Researcher: The target is archaeal elongation factor 1-beta, with the sequence MAEVLLTLKIMPASADSDLEVISEGLKSIYSGRFNSVQKEPIGFGIVALKVGFVVTEEEGASERLEEEIKKIEGVGEVEVTASHRLI

The starting minibinder is QSRSEFIRLFLRIFRIFIRNGNKKSARKLLANFRRWLRENGISEDDPLVREVLEEVERLKDEAEQ

Predicted complex (target, then binder):
């Protein structure tokens, strides 16, 4: 079964969201295999997270991952920005 | 191009904060945005800025219902 590397952008829910809490929550995600996290300052004192996850290529995989990430305290918005099939 | 993208990014963040009930963060963001406009010589009469600030007011009204 093929695997896909998903790149996601995570926007905090408030100016006070704790990026370390979010980052630790990402490592506990069940719906995919954590690959990477990188801080991406976006202006106004706000930092987004650029995150990589590997999922199995199957129906609903990205939706399940996004829903699980959205439940992490301090996450405001989750967006898949890229998808690359692994060989 | 980067100015326009930054102005639209402000609105995206503002919307996230206010719809998550984080009004204090949203107000602080708006104050910082207005400061940023002044520091960069951008008038609040700029067509894109005006459009964005009108949406800010709509979002504030929506949040008070």
């Amino acid at each position: 079964m093929a695997e896909v590397l998903l790149t996601l952008k995570i926007m905090p829910a408030s100016a006070d969201s704790d990026l370390e809490v979010i980052s630790e929550g990402l490592k506990s995600i069940y719906s995919g295999r954590f690959n990477s996290v990188q801080k991406e300052p976006i202006g106004f004192g706000i930092v987004a997270l650029k995150v990589g996850f590997v999922v199995t290529e199957e129906e609903g995989a990205s939706e399940r991952l996004e829903e699980e990430i959205k439940k992490i305290e301090g996450v405001g918005e989750v967006e898949v920005t890229a998808s690359h099939r692994l060989i | 191009q980067s100015r326009s993208e930054f102005i639209r990014l402000f609105l995206r963040i503002f919307r996230i904060f206010i719809r998550n009930g984080n009004k204090k963060s949203a107000r602080k963001l708006l104050a910082n945005f207005r400061r940023w406009l002044r520091e960069n010589g951008i008038s609040e009469d700029d067509p894109l800025v005006r459009e964005v600030l009108e949406e800010v007011e709509r979002l504030k009204d929506e949040a008070e219902q």

Modeller: All structures and binding outcomes here come from computation, not from experiment.

Researcher: In the binder's first helix, Phe10 rests against target Phe44, and Arg12 forms salt bridges with target Glu77 and Glu79. What does Phe10Leu/Arg12Tyr do?

Modeller: Predicted affinity decreases. Leu10 still touches Phe44, but Tyr12 trades the salt bridges for contact with target Met11, which binder Ile13 no longer reaches. Losing the charge pairing is a plausible cost, though the smaller leucine may contribute.

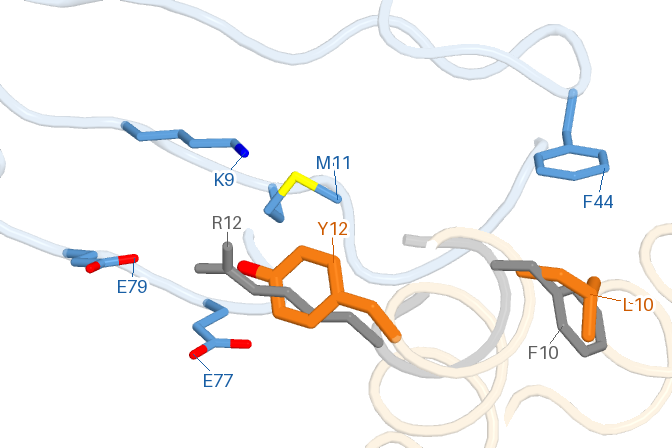
Phe10Leu/Arg12Tyr near target Met11, Phe44, Glu77 and Glu79, with old side chains gray, new ones orange and target residues blue. Only one of the repeated predictions is pictured each time, with dashes for its possible hydrogen bonds; only those that persist from model to model count as bonds in the text.

Researcher: Asn22, in the loop after that helix, hydrogen-bonds to the backbone of target Ala13 and touches target Ser14. What about Asn22Trp?

Modeller: It is a much poorer predicted binder, with no reliable placement on the target. The large indole probably finds no room beside this target loop.

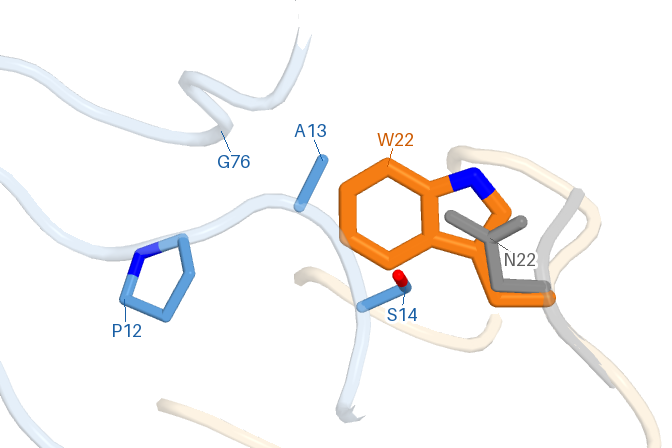
Asn22Trp overlaid on the parent's pose, near target Ala13 and Ser14.

Researcher: Ser25Asn/Leu29Phe alters the second helix. Ser25 touches target Ser14 and hydrogen-bonds to the backbone of target Ala15, while Leu29 meets target Phe44.

Modeller: The mutant ranks far worse, and its binding geometry is uncertain. Both replacements are bulkier, so either could crowd a close fit.

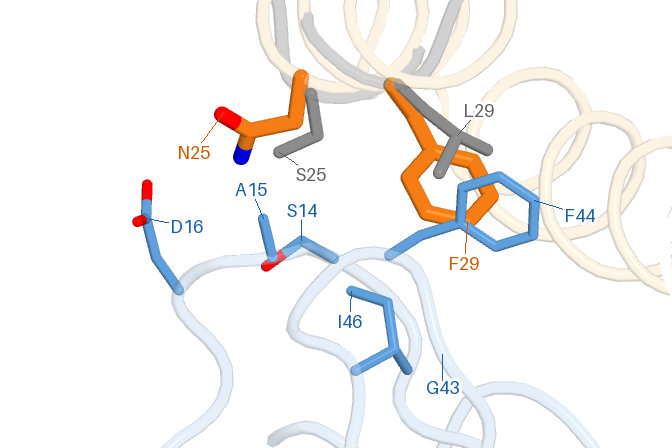
Ser25Asn/Leu29Phe overlaid on the parent's pose, near target Ser14, Ala15 and Phe44.

Researcher: Ile16, in the first helix, lies against target Met11, Gly76 and Glu77. How does Phe10Met/Ile16Met fare, which also replaces the ring beside target Phe44?

Modeller: The modelled interaction gets weaker. Both methionines keep their predecessors' partners, although binder Asn20 loses touch with target Ala13. Flexible chains may fill these spaces less snugly than a ring and a branched side chain.

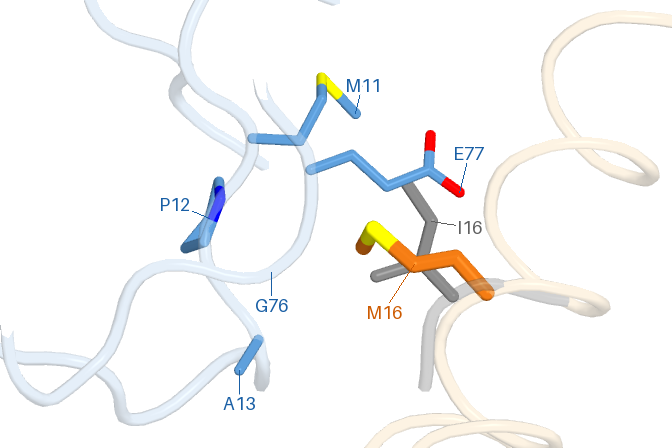
Ile16Met beside target Met11, Gly76 and Glu77.

Researcher: And Phe10Asn/Ile16Val, at those same positions?

Modeller: Predicted affinity decreases sharply, and no dependable pose emerges. Asparagine puts a polar amide beside target Phe44 and valine shortens the reach toward target Met11. Both would be expected to bury less nonpolar surface.

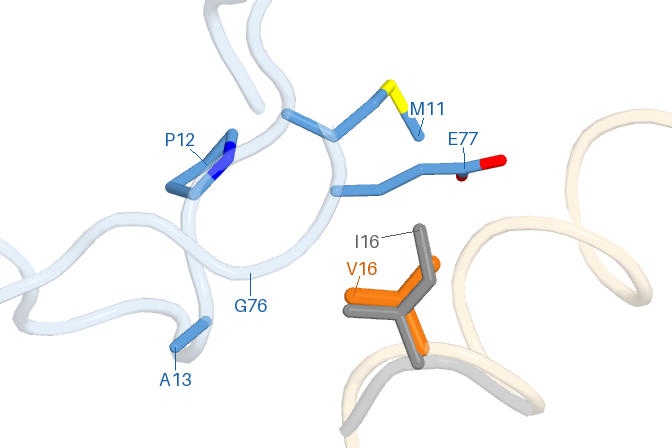
Ile16Val near target Met11, Gly76 and Glu77.

Researcher: Phe17, in the first helix, covers target Ala13, Ser14, Ala15 and Ile46. Phe33, in the second, touches target Phe44. What happens with Phe17Gln/Phe33Leu?

Modeller: This mutant ranks far worse and cannot be placed with confidence. Removing aromatic rings from both patches probably strips away too much packing, but their separate costs are unknown.

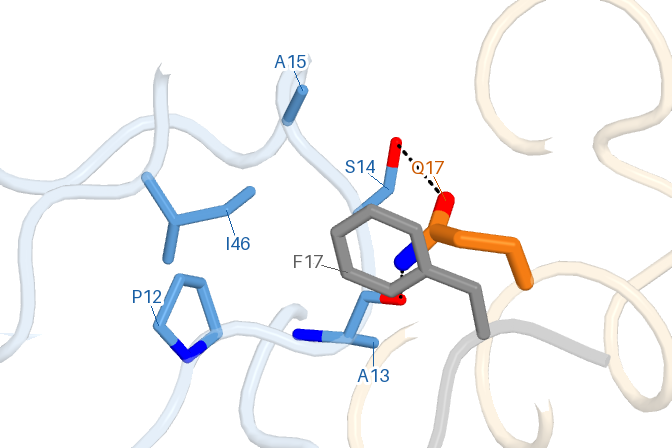
Phe17Gln near target Ala13, Ser14, Ala15 and Ile46.

Researcher: Ile13, midway along the first helix, contacts target Met11, Ile42 and Ile46. Suppose Ile13Met/Ser25Leu replaces it along with the serine bonded to target Ala15.

Modeller: The modelled interaction gets much weaker, leaving the pose in doubt. Leucine adds bulk and lacks serine's hydroxyl, while methionine may suit the hydrophobic patch less well. Either could be responsible.

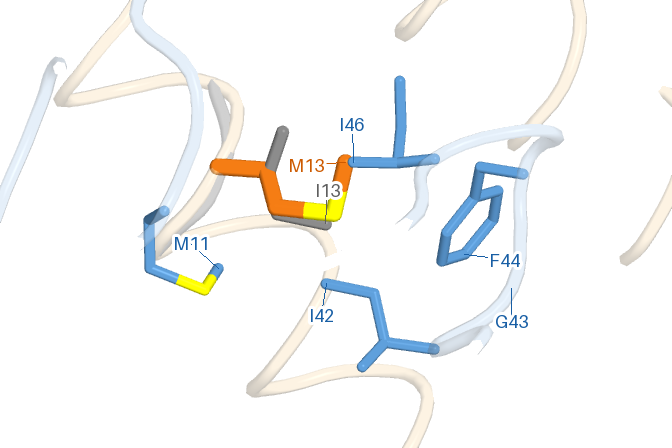
Ile13Met overlaid on the parent's pose, near target Met11, Ile42 and Ile46.

Researcher: Leu9, in the first helix, leans on target Ile42. What does Leu9Tyr give?

Modeller: A poorer predicted binder. Tyr9 keeps Ile42, reaches target Met11 and hydrogen-bonds to target Lys9, so the contacts do not explain the decline. Added contacts need not mean a better fit.

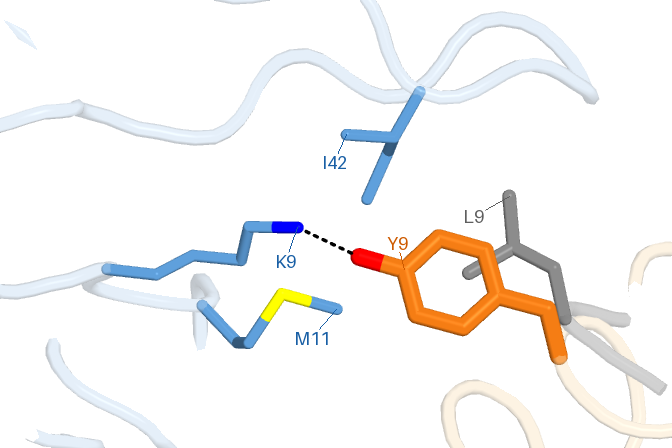
Leu9Tyr with target Lys9, Met11 and Ile42.

Researcher: Lys28 in the second helix and Val56 in the third make no consistent contact with the target. What about Lys28Arg/Val56Ala?

Modeller: Predicted affinity increases, and this becomes the parent sequence. Arg28 forms a salt bridge with target Asp16, binder Leu9 now also touches target Phe44, and Ala56 stays out of contact. Arginine's longer reach is the likeliest explanation, though it is not tested alone.

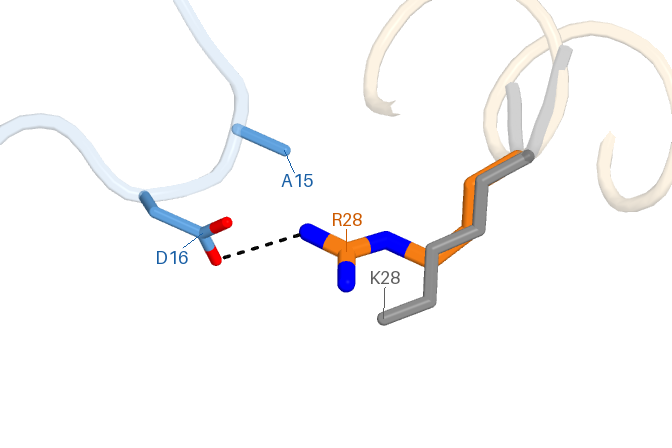
Lys28Arg with target Ala15 and Asp16.

Researcher: Phe17Val/Asn20Ala changes the end of the first helix, where Phe17 spans target Ala13 to Ala15 and Ile46, and Asn20 touches target Ala13.

Modeller: It ranks far worse than the new parent sequence, with no trustworthy bound arrangement. Both side chains shrink, probably leaving that target loop poorly covered.

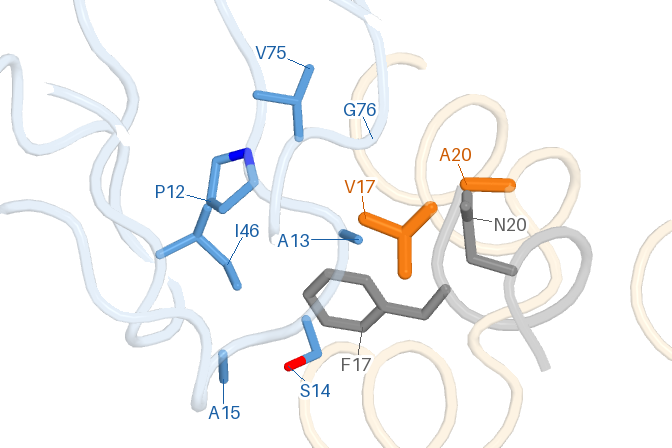
Phe17Val/Asn20Ala near target Ala13, Ser14, Ala15 and Ile46.

Researcher: Phe6, early in the first helix, sits against target Gly43 and Phe44. How does Phe6Met do?

Modeller: The modelled interaction gets stronger, so the mutation joins the parent sequence. Met6 keeps Phe44 but leaves Gly43, and binder Asn32 now touches Phe44 and hydrogen-bonds to its backbone. A slimmer, flexible side chain may let that target loop settle against the second helix.

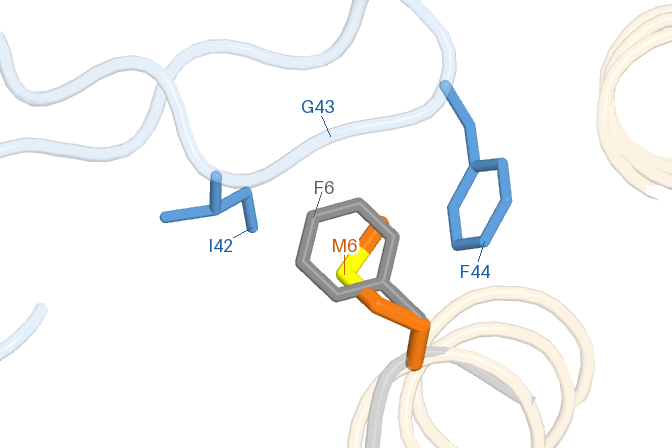
Phe6Met beside target Gly43 and Phe44.

Researcher: What about Phe17Met alone, replacing the ring over target Ala13, Ser14, Ala15 and Ile46?

Modeller: Predicted affinity decreases steeply. Met17 keeps the other partners but loses Ala13, and binder Ser25 loses the packing it now has against Ala15. This single mutation suggests that hydrophobicity is not enough here, and that the broad, flat ring matters.

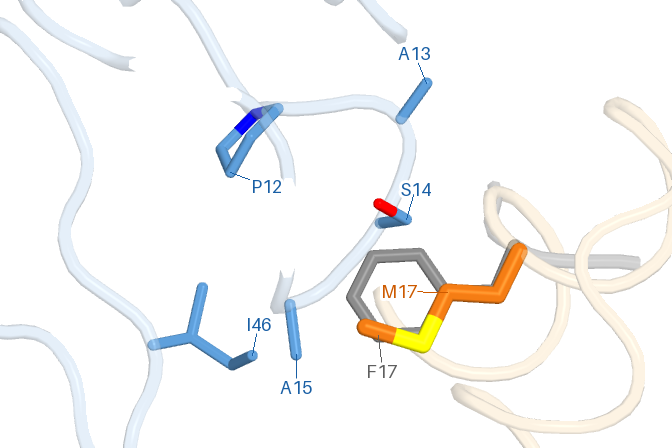
Phe17Met with target Ala13, Ser14, Ala15 and Ile46.

Researcher: Asp45Arg/Glu57Gln removes acidic groups from the binder's second loop and third helix. Neither original residue has a regular partner on the target.

Modeller: The mutant ranks about the same, and the parent sequence stays. Neither replacement engages the target, so these charges seem too remote to matter much.

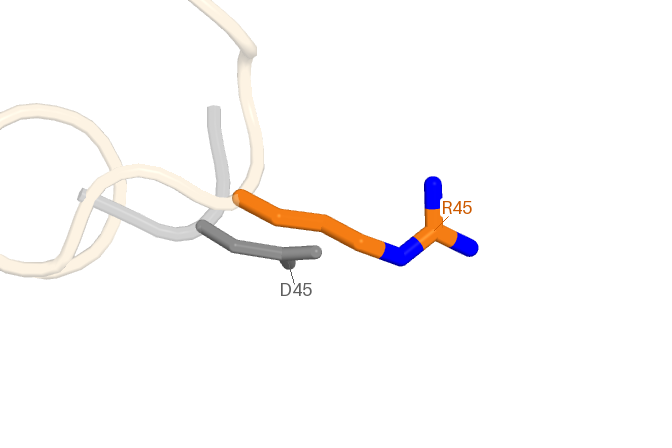
Asp45Arg, with no target residue close enough to be drawn.

Researcher: Phe17Ile/Ser25Thr changes the ring and the serine that both meet target Ser14 and Ala15. What follows?

Modeller: It is a far poorer predicted binder, without a well-defined pose. Isoleucine lacks the ring's breadth, and threonine keeps a hydroxyl but adds a methyl group. Since changing Phe17 alone is already costly, this says little about threonine.

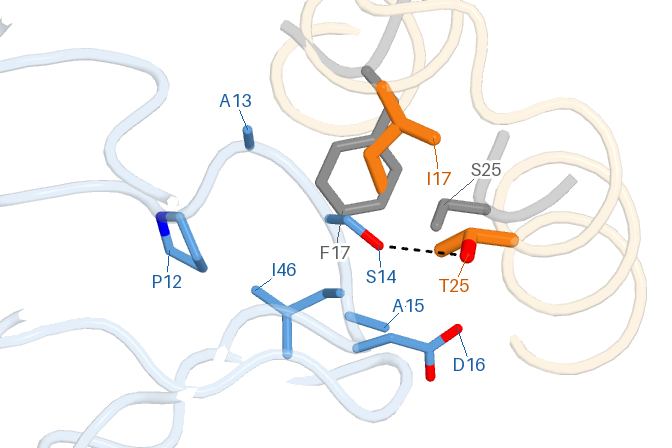
Phe17Ile/Ser25Thr near target Ser14, Ala15 and Ile46.

Researcher: Binder Phe10 and Leu29 meet target Phe44 from different helices. What does Phe10Leu/Leu29Met do?

Modeller: The modelled interaction gets much weaker. Both replacements still touch Phe44 and Met29 also reaches target Ile46, but binder Ile13 loses target Met11. That loss accompanies the earlier Phe10Leu mutant too, hinting that the ring helps position the first helix.

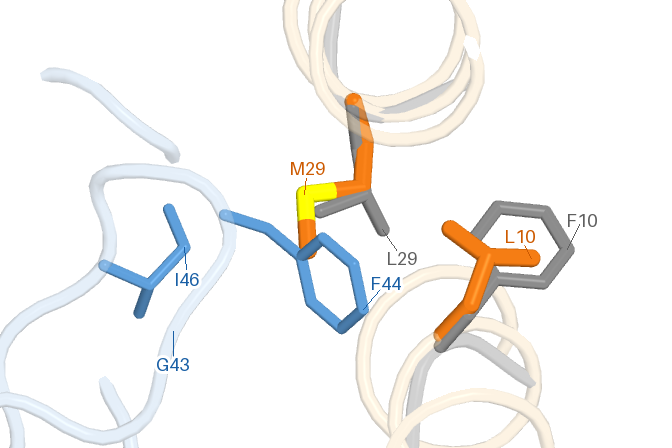
Phe10Leu/Leu29Met with target Gly43, Phe44 and Ile46.

Researcher: Phe14 lies in the first helix without lasting contact with the target. And Phe14Tyr?

Modeller: Predicted affinity is essentially unchanged, and the mutation is not kept. Tyr14 finds no target partner either, and the added hydroxyl appears to be tolerated.

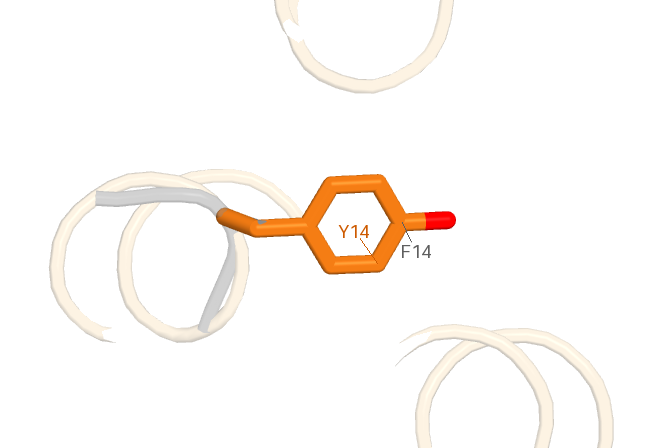
Phe14Tyr, with no target residue near enough to show.

Researcher: Arg3His/Asn22Ala changes a first-helix residue that is clear of the target, and the loop asparagine that bonds to target Ala13 and touches Ser14.

Modeller: It ranks about level with the parent sequence, which is retained. His3 makes no steady contact, and Ala22 keeps Ser14 without the hydrogen bond. That bond therefore looks dispensable, consistent with tryptophan's problem here being bulk.

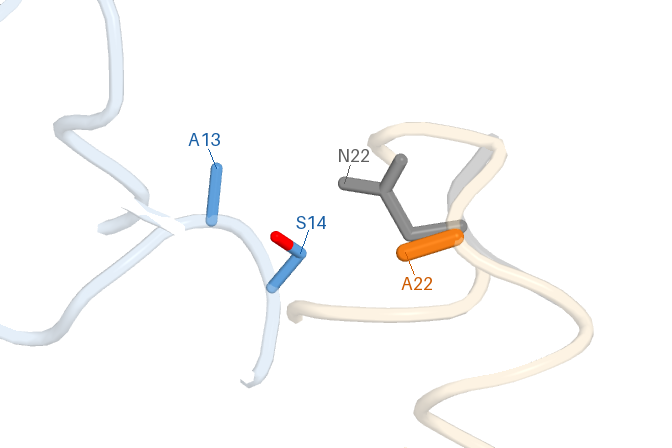
Asn22Ala beside target Ala13 and Ser14.

Researcher: Asn22Ala/Leu30Thr pairs that same loop mutation with one at a second-helix leucine that does not engage the target. How does it compare?

Modeller: It is a better predicted binder and becomes the parent sequence. Ala22 again touches target Ser14, while Thr30 has no consistent target partner, so the contacts do not explain the gain. The contrast with the previous mutant hints at an indirect effect of Thr30, but neither mutation is tested alone.

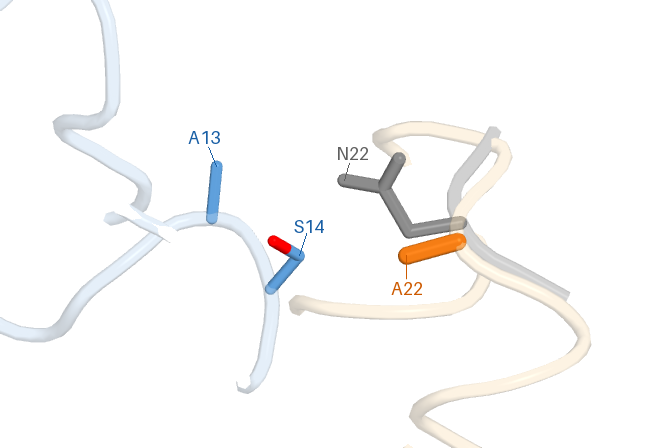
Asn22Ala with target Ala13 and Ser14.

Researcher: Which design is best overall?

Modeller: That last mutant, carrying Phe6Met/Asn22Ala/Lys28Arg/Leu30Thr/Val56Ala. It ranks far better than the start and has a confidently predicted interface. Its sequence is QSRSEMIRLFLRIFRIFIRNGAKKSARRLTANFRRWLRENGISEDDPLVREVLEEAERLKDEAEQ

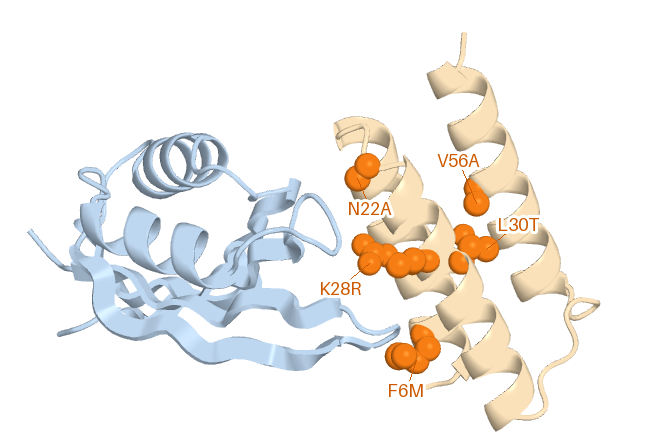
The final complex, with the target pale blue, the binder pale orange and side chains that differ from the start as orange spheres.

Researcher: What does this target want from a binder?

Modeller: The predictions favor a close-fitting hydrophobic surface with positive charges at its edges. Target Phe44 is surrounded by binder Met6, Leu9, Phe10, Leu29, Phe33 and Trp36, with Asn32 bonding to its backbone. Methionine is preferred to phenylalanine at position 6, and leucine to tyrosine at 9. Binder Ile13 and Ile16 cover target Met11, with Ile13 also reaching Ile42 and Ile46. Keeping those isoleucines and Phe10 looks prudent, although they are only ever changed alongside other residues.

Against the target loop from Ala13 to Ala15, the predictions favor phenylalanine at binder position 17, a small residue at 22 and, less certainly, serine at 25 for its backbone hydrogen bond. Binder Arg12 pairs with target Glu77 and Glu79, and Arg28 with target Asp16.

The changes to avoid are replacing the ring at 17 with an aliphatic or polar chain, adding bulk at 22 or probably 25, and likely giving up the salt bridges. Mutations away from the interface mostly appear to matter little to predicted affinity.